# Designing a minibinder for Elongin-B

The target is Elongin-B: MDVFLMIRRHKTTIFTDAKESSTVFELKRIVEGILKRPPEEQRLYKDDQLLDDGKTLGECGFTSQTARPQAPATVGLAFRAALAVLELTL

The starting minibinder is: MSIVEFIAELMGRSKSPKKIIIKVFKKLGLKIEYYPVEEYPEAIRRQIVVMEDEDGEYTTLILYDEEEGKLATVTMNKKQVKKFIKEARKQ

Every structure here is computed, and every effect comes from comparing predicted interfaces rather than from measurement.

## E54Q

Binder loop residue E54 hydrogen-bonds to target H10 and rests against it. Does E54Q damage binding?

It does; predicted binding suffers greatly. Q54 finds no lasting partner, although binder M11 reaches target F15. Losing the acid beside H10 may matter in this design, which remains the incumbent, the best so far.

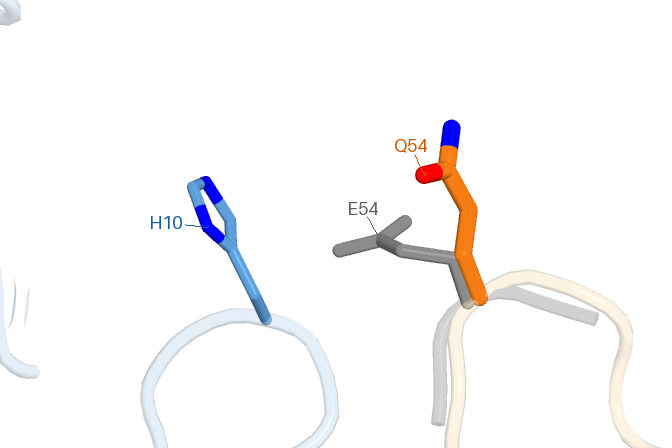
E54Q beside target H10, with the old side chain gray, the new one orange and target residues blue. The close-ups each come from a single predicted structure, whose polar contacts are dashed; the text counts only contacts that most of the models share.

## V50Y/E54L

V50, in the binder's second strand, pairs its backbone with target T13 and lies against target F15, while E54 holds target H10. Could V50Y/E54L boost affinity?

No, predicted binding falls sharply. The mutant cannot be placed reliably on the target. Tyrosine may crowd the paired strands, but the substitutions cannot be judged separately.

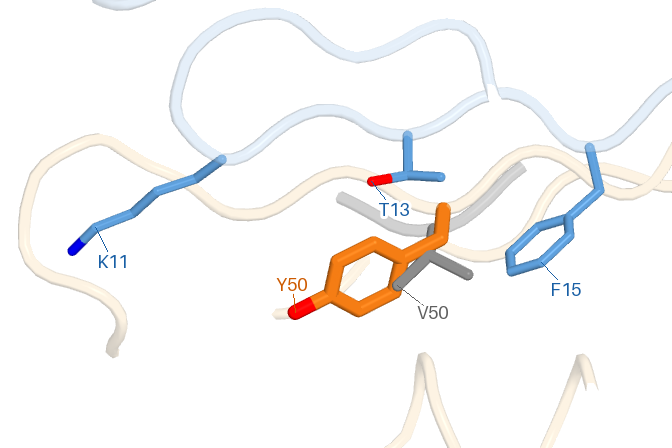
V50Y with target K11, T13 and F15.

## R46Y/V50S

R46, in the binder's third helix, forms a salt bridge with target D17, and V50 meets target T13 and F15. Does R46Y/V50S favour or disfavour binding?

It disfavours binding in the model. Y46 has no stable contact, and S50 keeps the backbone bond but leaves F15. Binder E54 also releases target H10, while M11 gains F15. Losing a charge pair and some nonpolar cover plausibly explains the decline.

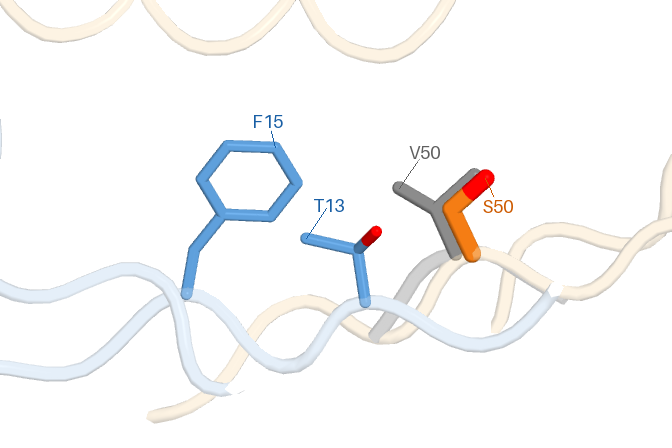
V50S with target T13 and F15.

## E54D/E68T

Binder E54 bonds to target H10, whereas loop residue E68 has no regular partner. What verdict would you give E54D/E68T?

Unfavourable; predicted binding goes down. D54 only grazes target K11, and T68 stays unengaged. New contacts, including a salt bridge from binder E38 to target K36, accompany losses at target G33 and T16. Aspartate may be too short to reach H10, though its effect is not isolated.

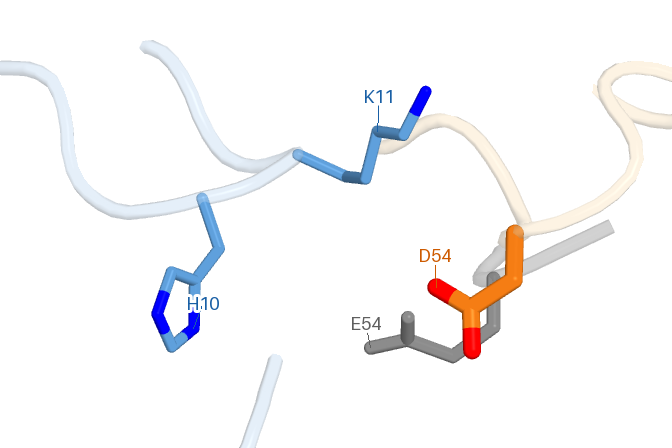
E54D with target H10 and K11.

## M51E

M51, in the binder's second strand, sits against target T12. Does M51E improve complementarity?

Yes, predicted binding improves, and this mutant becomes the incumbent. E51 still sits against T12, and the gain comes despite binder E54 losing target H10. An acid may suit the neighbourhood of positively charged target K11, but no new salt bridge appears to confirm this.

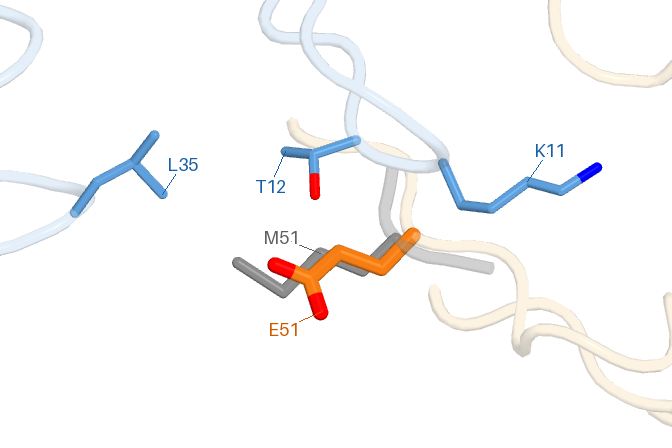
M51E with target K11, T12 and L35.

## E39Y

Binder loop residue E39 makes a backbone hydrogen bond to target K36. Does E39Y harm binding?

It doesn't; predicted binding is stable, and the incumbent stays. Y39 merely brushes K36. Binder Y40 and V49 lose some packing, while Q47 gains target F15. The bond to K36 seems dispensable.

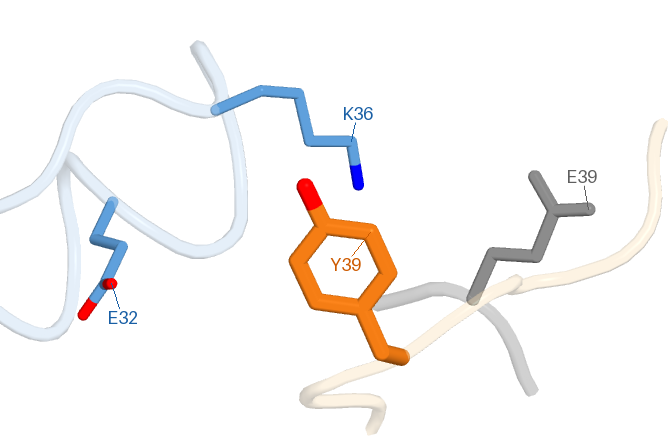
E39Y with target E32 and K36.

## G12L/I48W

G12, in the binder's first helix, skims target P69 and Q70. I48, in its second strand, pairs backbones with target F15. Could G12L/I48W strengthen binding?

No, predicted binding is far weaker, and no dependable bound arrangement emerges. Both substitutions add bulk, so either could obstruct the approach of the helix or strand.

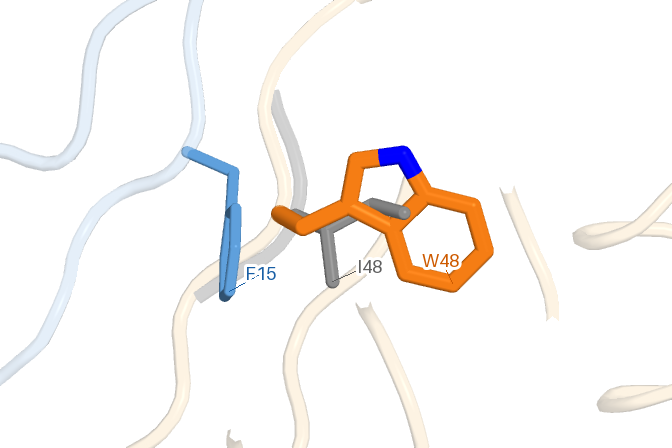
I48W with target F15.

## M11F/I44E

In the binder's first and third helices, M11 touches target F15 and I44 touches target I34. Does M11F/I44E help or hinder binding?

It does neither in the prediction, so it is not kept. F11 spreads over target F4, F15 and T16, while E44 leaves I34 and nearby binder residues 39–41 lose contacts. Binder Q47 gains target I30. Gains and losses may cancel.

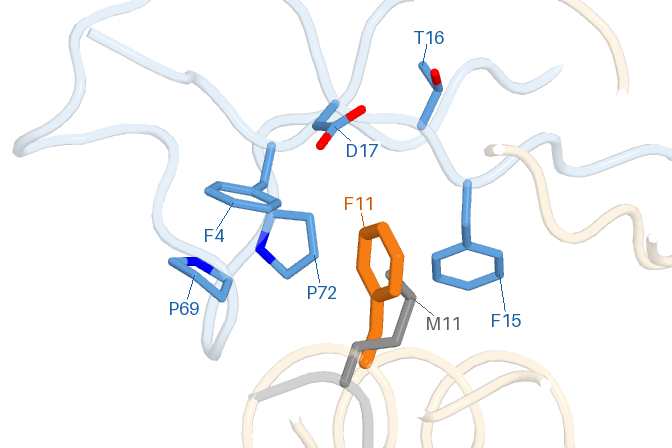
M11F with target F4, F15, T16, D17, P69 and P72.

## Q47A/T73K

Binder loop residue Q47 lies against target I14, T16 and I34 and hydrogen-bonds to T16. T73, in the fourth strand, has no lasting target contact. How would you judge Q47A/T73K?

Favourable; predicted binding goes up, and both substitutions join M51E in the incumbent. A47 touches the patch only lightly, and K73 makes no steady contact. Binder A43 now reaches target I30, while Y40 leaves I34. A smaller residue at 47 may let the third helix settle, but neither substitution can claim the credit alone.

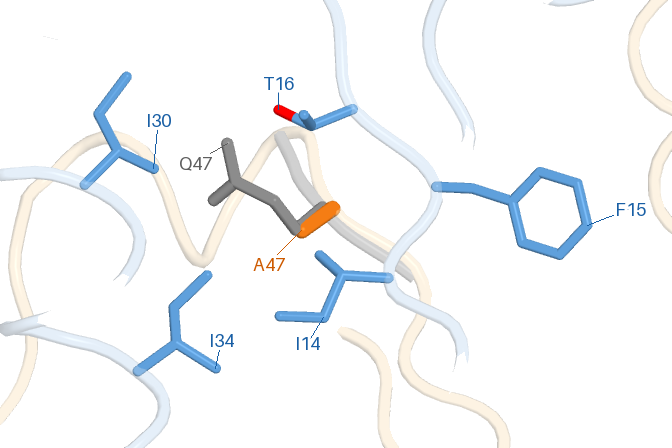
Q47A with target I14, F15, T16, I30 and I34.

## A8K/I44G

A8, in the binder's first helix, meets target F15 and P72, and I44 meets target I34. Does A8K/I44G give a better fit?

No, predicted binding is unchanged, and the incumbent stands. K8 keeps both neighbours and adds target M6, while G44 hardly reaches I34. Binder Y40 moves from target K36 to I34, perhaps compensating for the missing isoleucine.

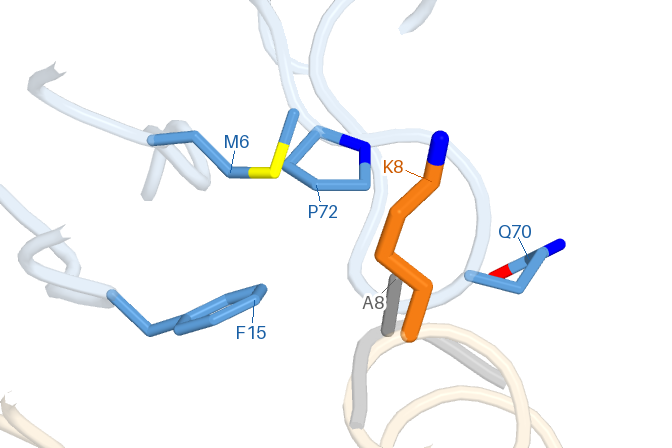
A8K with target M6, F15, Q70 and P72.

## E54T

In the incumbent, binder E54 again hydrogen-bonds to target H10. Does E54T weaken binding?

It doesn't; predicted binding holds, and the incumbent is retained. T54 only brushes target K11, and binder A8 slips off target F15. The H10 bond appears to add little in this background.

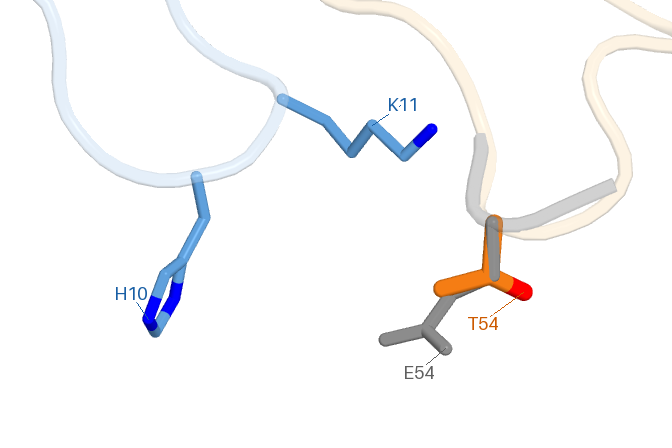
E54T with target H10 and K11.

## M11F/E39V

Binder M11 rests on target F15, and E39 makes its backbone bond to target K36. Could M11F/E39V raise affinity?

No, binding is expected to stay level, so neither is adopted. V39 keeps the bond, which needs no particular side chain. F11 now just grazes target F15 and P69, so its earlier broad contact seems to depend on context.

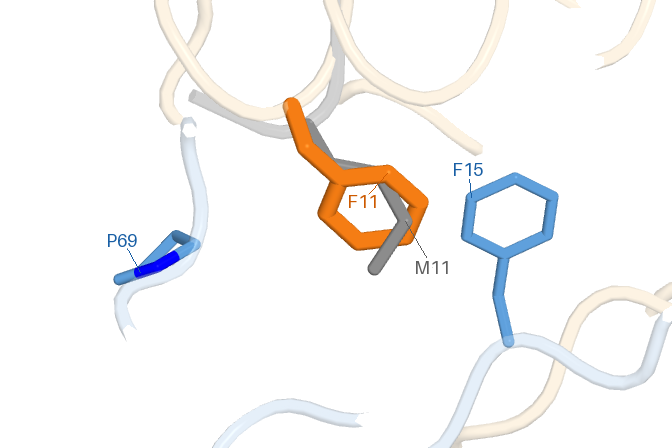
M11F with target F15 and P69.

## A47P/E54M

Binder A47 lightly touches target I14, F15, T16 and I34, and E54 bonds to target H10. Does A47P/E54M favour or disfavour binding?

It disfavours predicted binding. P47 presses more firmly on I14, T16 and I34, but binder residues 39–41 lose target K36 and G33. M54 scarcely reaches target K11. Since threonine was tolerated at 54, proline disturbing the loop is the likelier, though unproven, cause.

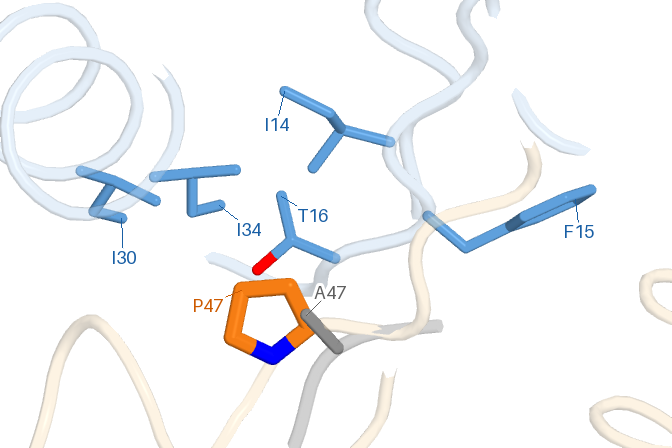
A47P with target I14, F15, T16, I30 and I34.

## Y40E/I44F

Binder loop residue Y40 leans on target K36, and I44 on target I34. What is your verdict on Y40E/I44F?

Neutral; predicted binding is flat, and the incumbent stays. E40 contacts target G33, F44 keeps I34, and binder A43 joins it there, while E39 loses its bond to K36. This side of the interface appears able to rearrange at little cost.

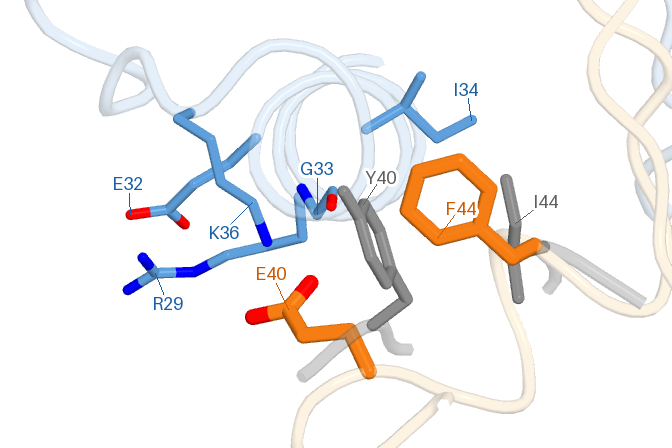
Y40E/I44F with target R29, E32, G33, I34 and K36.

## G12D/E52K

Binder G12 skims target P69 and Q70. E52, in the second strand, pairs backbones with target K11 and lies against it. Does G12D/E52K improve complementarity?

No, predicted binding worsens. D12 contacts Q70 and K52 preserves the pairing, so lost contacts do not explain it. Lysine beside K11 may be repelled, or position 12 may tolerate a side chain poorly.

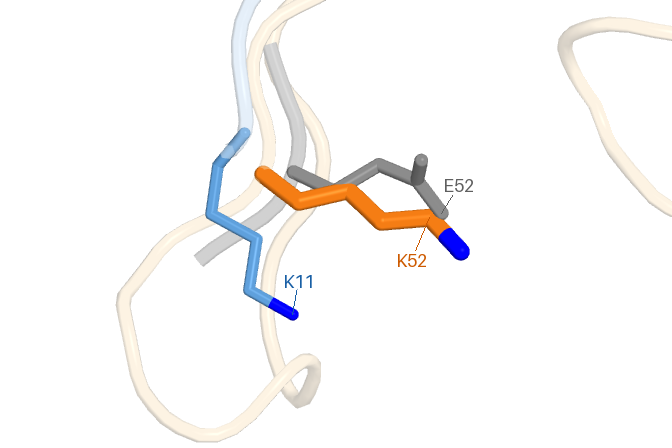
E52K with target K11.

## R46Y/A47V

Binder R46 forms the salt bridge with target D17, and A47 sits lightly over target I14, F15, T16 and I34. Does R46Y/A47V damage binding?

It does; predicted binding suffers. Y46 gives up the bridge and only skims F15, while V47 fits against I14, T16 and I34. Both mutants containing R46Y fare worse, which suggests the bridge matters, although each carries another substitution.

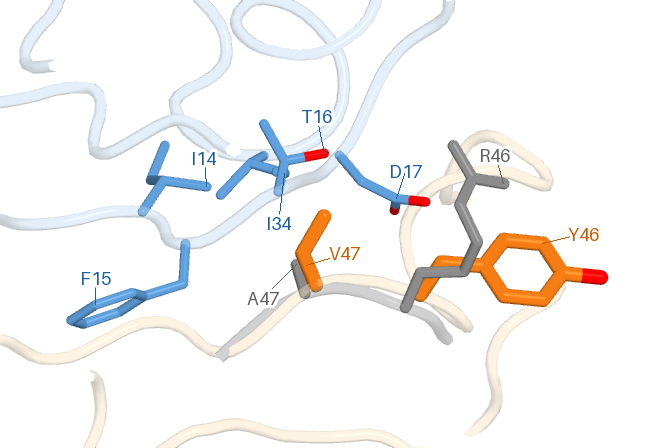
R46Y/A47V with target I14, F15, T16, D17 and I34.

## E54Q in the M51E/Q47A/T73K background

Binder E54 still bonds to target H10. Could E54Q boost affinity here?

No, predicted binding stays level, and the incumbent remains. Q54 merely grazes target K11. The same substitution was very costly in the starting design, and the contacts do not explain the difference. Perhaps the improved interface depends less on this loop.

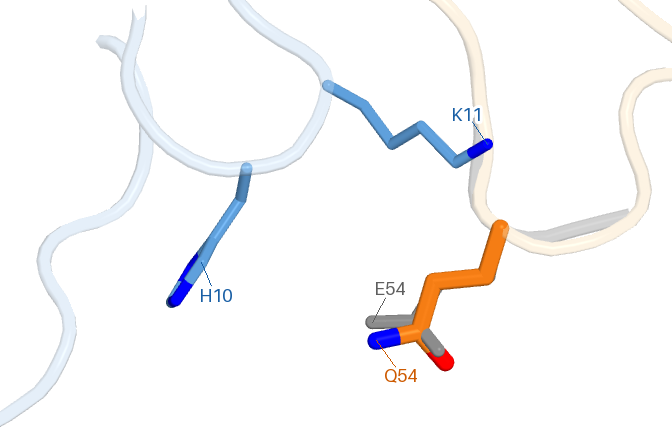
E54Q with target H10 and K11.

## Y40F/E54K

Binder Y40 rests on target K36, and E54 bonds to target H10. Does Y40F/E54K help or hinder binding?

Neither, according to the model, so it is not kept. F40 retains K36 and adds target L90, while K54 only brushes target K11. Both the tyrosine hydroxyl and the acid at 54 seem expendable here.

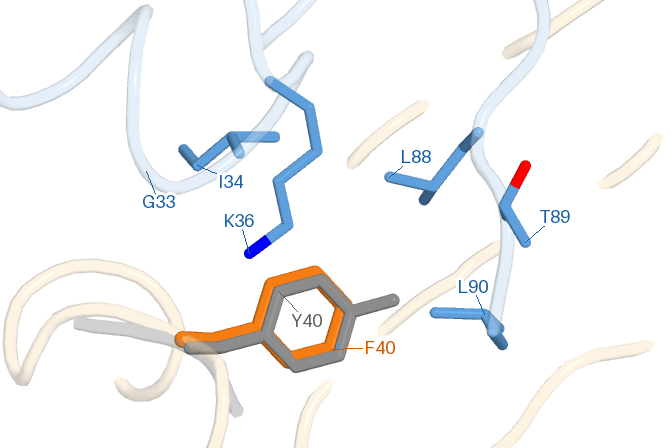
Y40F with target G33, I34, K36, L88, T89 and L90.

## The best design

The best design carries Q47A/M51E/T73K. It is predicted to bind far better than the start, with a confidently modelled interface.

Its sequence is: MSIVEFIAELMGRSKSPKKIIIKVFKKLGLKIEYYPVEEYPEAIRRAIVVEEDEDGEYTTLILYDEEEGKLAKVTMNKKQVKKFIKEARKQ

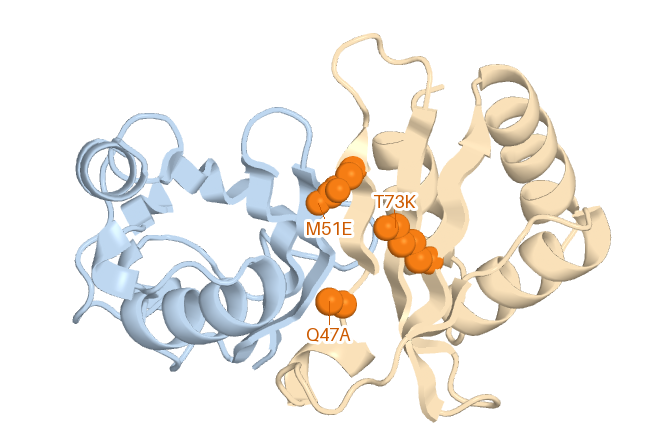
The final complex, with the target pale blue, the binder pale orange and side chains that differ from the start as orange spheres.

## What Elongin-B wants from a binder

The predictions favour a binder strand that pairs with the target's own, with backbone bonds from binder I48, V50 and E52 to target F15, T13 and K11. Modest nonpolar side chains cover target F15, supplied by binder V4, I7, A8, M11, I48 and V50, while V49 meets target I14.

Around this core, the models favour glutamate at binder position 51, the only gain traced to a single substitution. They also support keeping E52 beside target K11, R46 opposite target D17, alanine at 47 and glycine at 12, although that evidence comes from paired substitutions.

Binder positions 39, 40 and 44, facing target G33, I34 and K36, accept varied side chains, as do 8 and 11. Position 54 is tolerant in the improved background but sensitive in the starting one.

The predictions argue most strongly against the mutants that put large aromatics at 48 or 50. They also discourage serine at 50, lysine at 52, tyrosine at 46, and proline or valine at 47, all tested only in pairs. Extra contact alone is a poor guide, since several mutants add packing without improving predicted binding.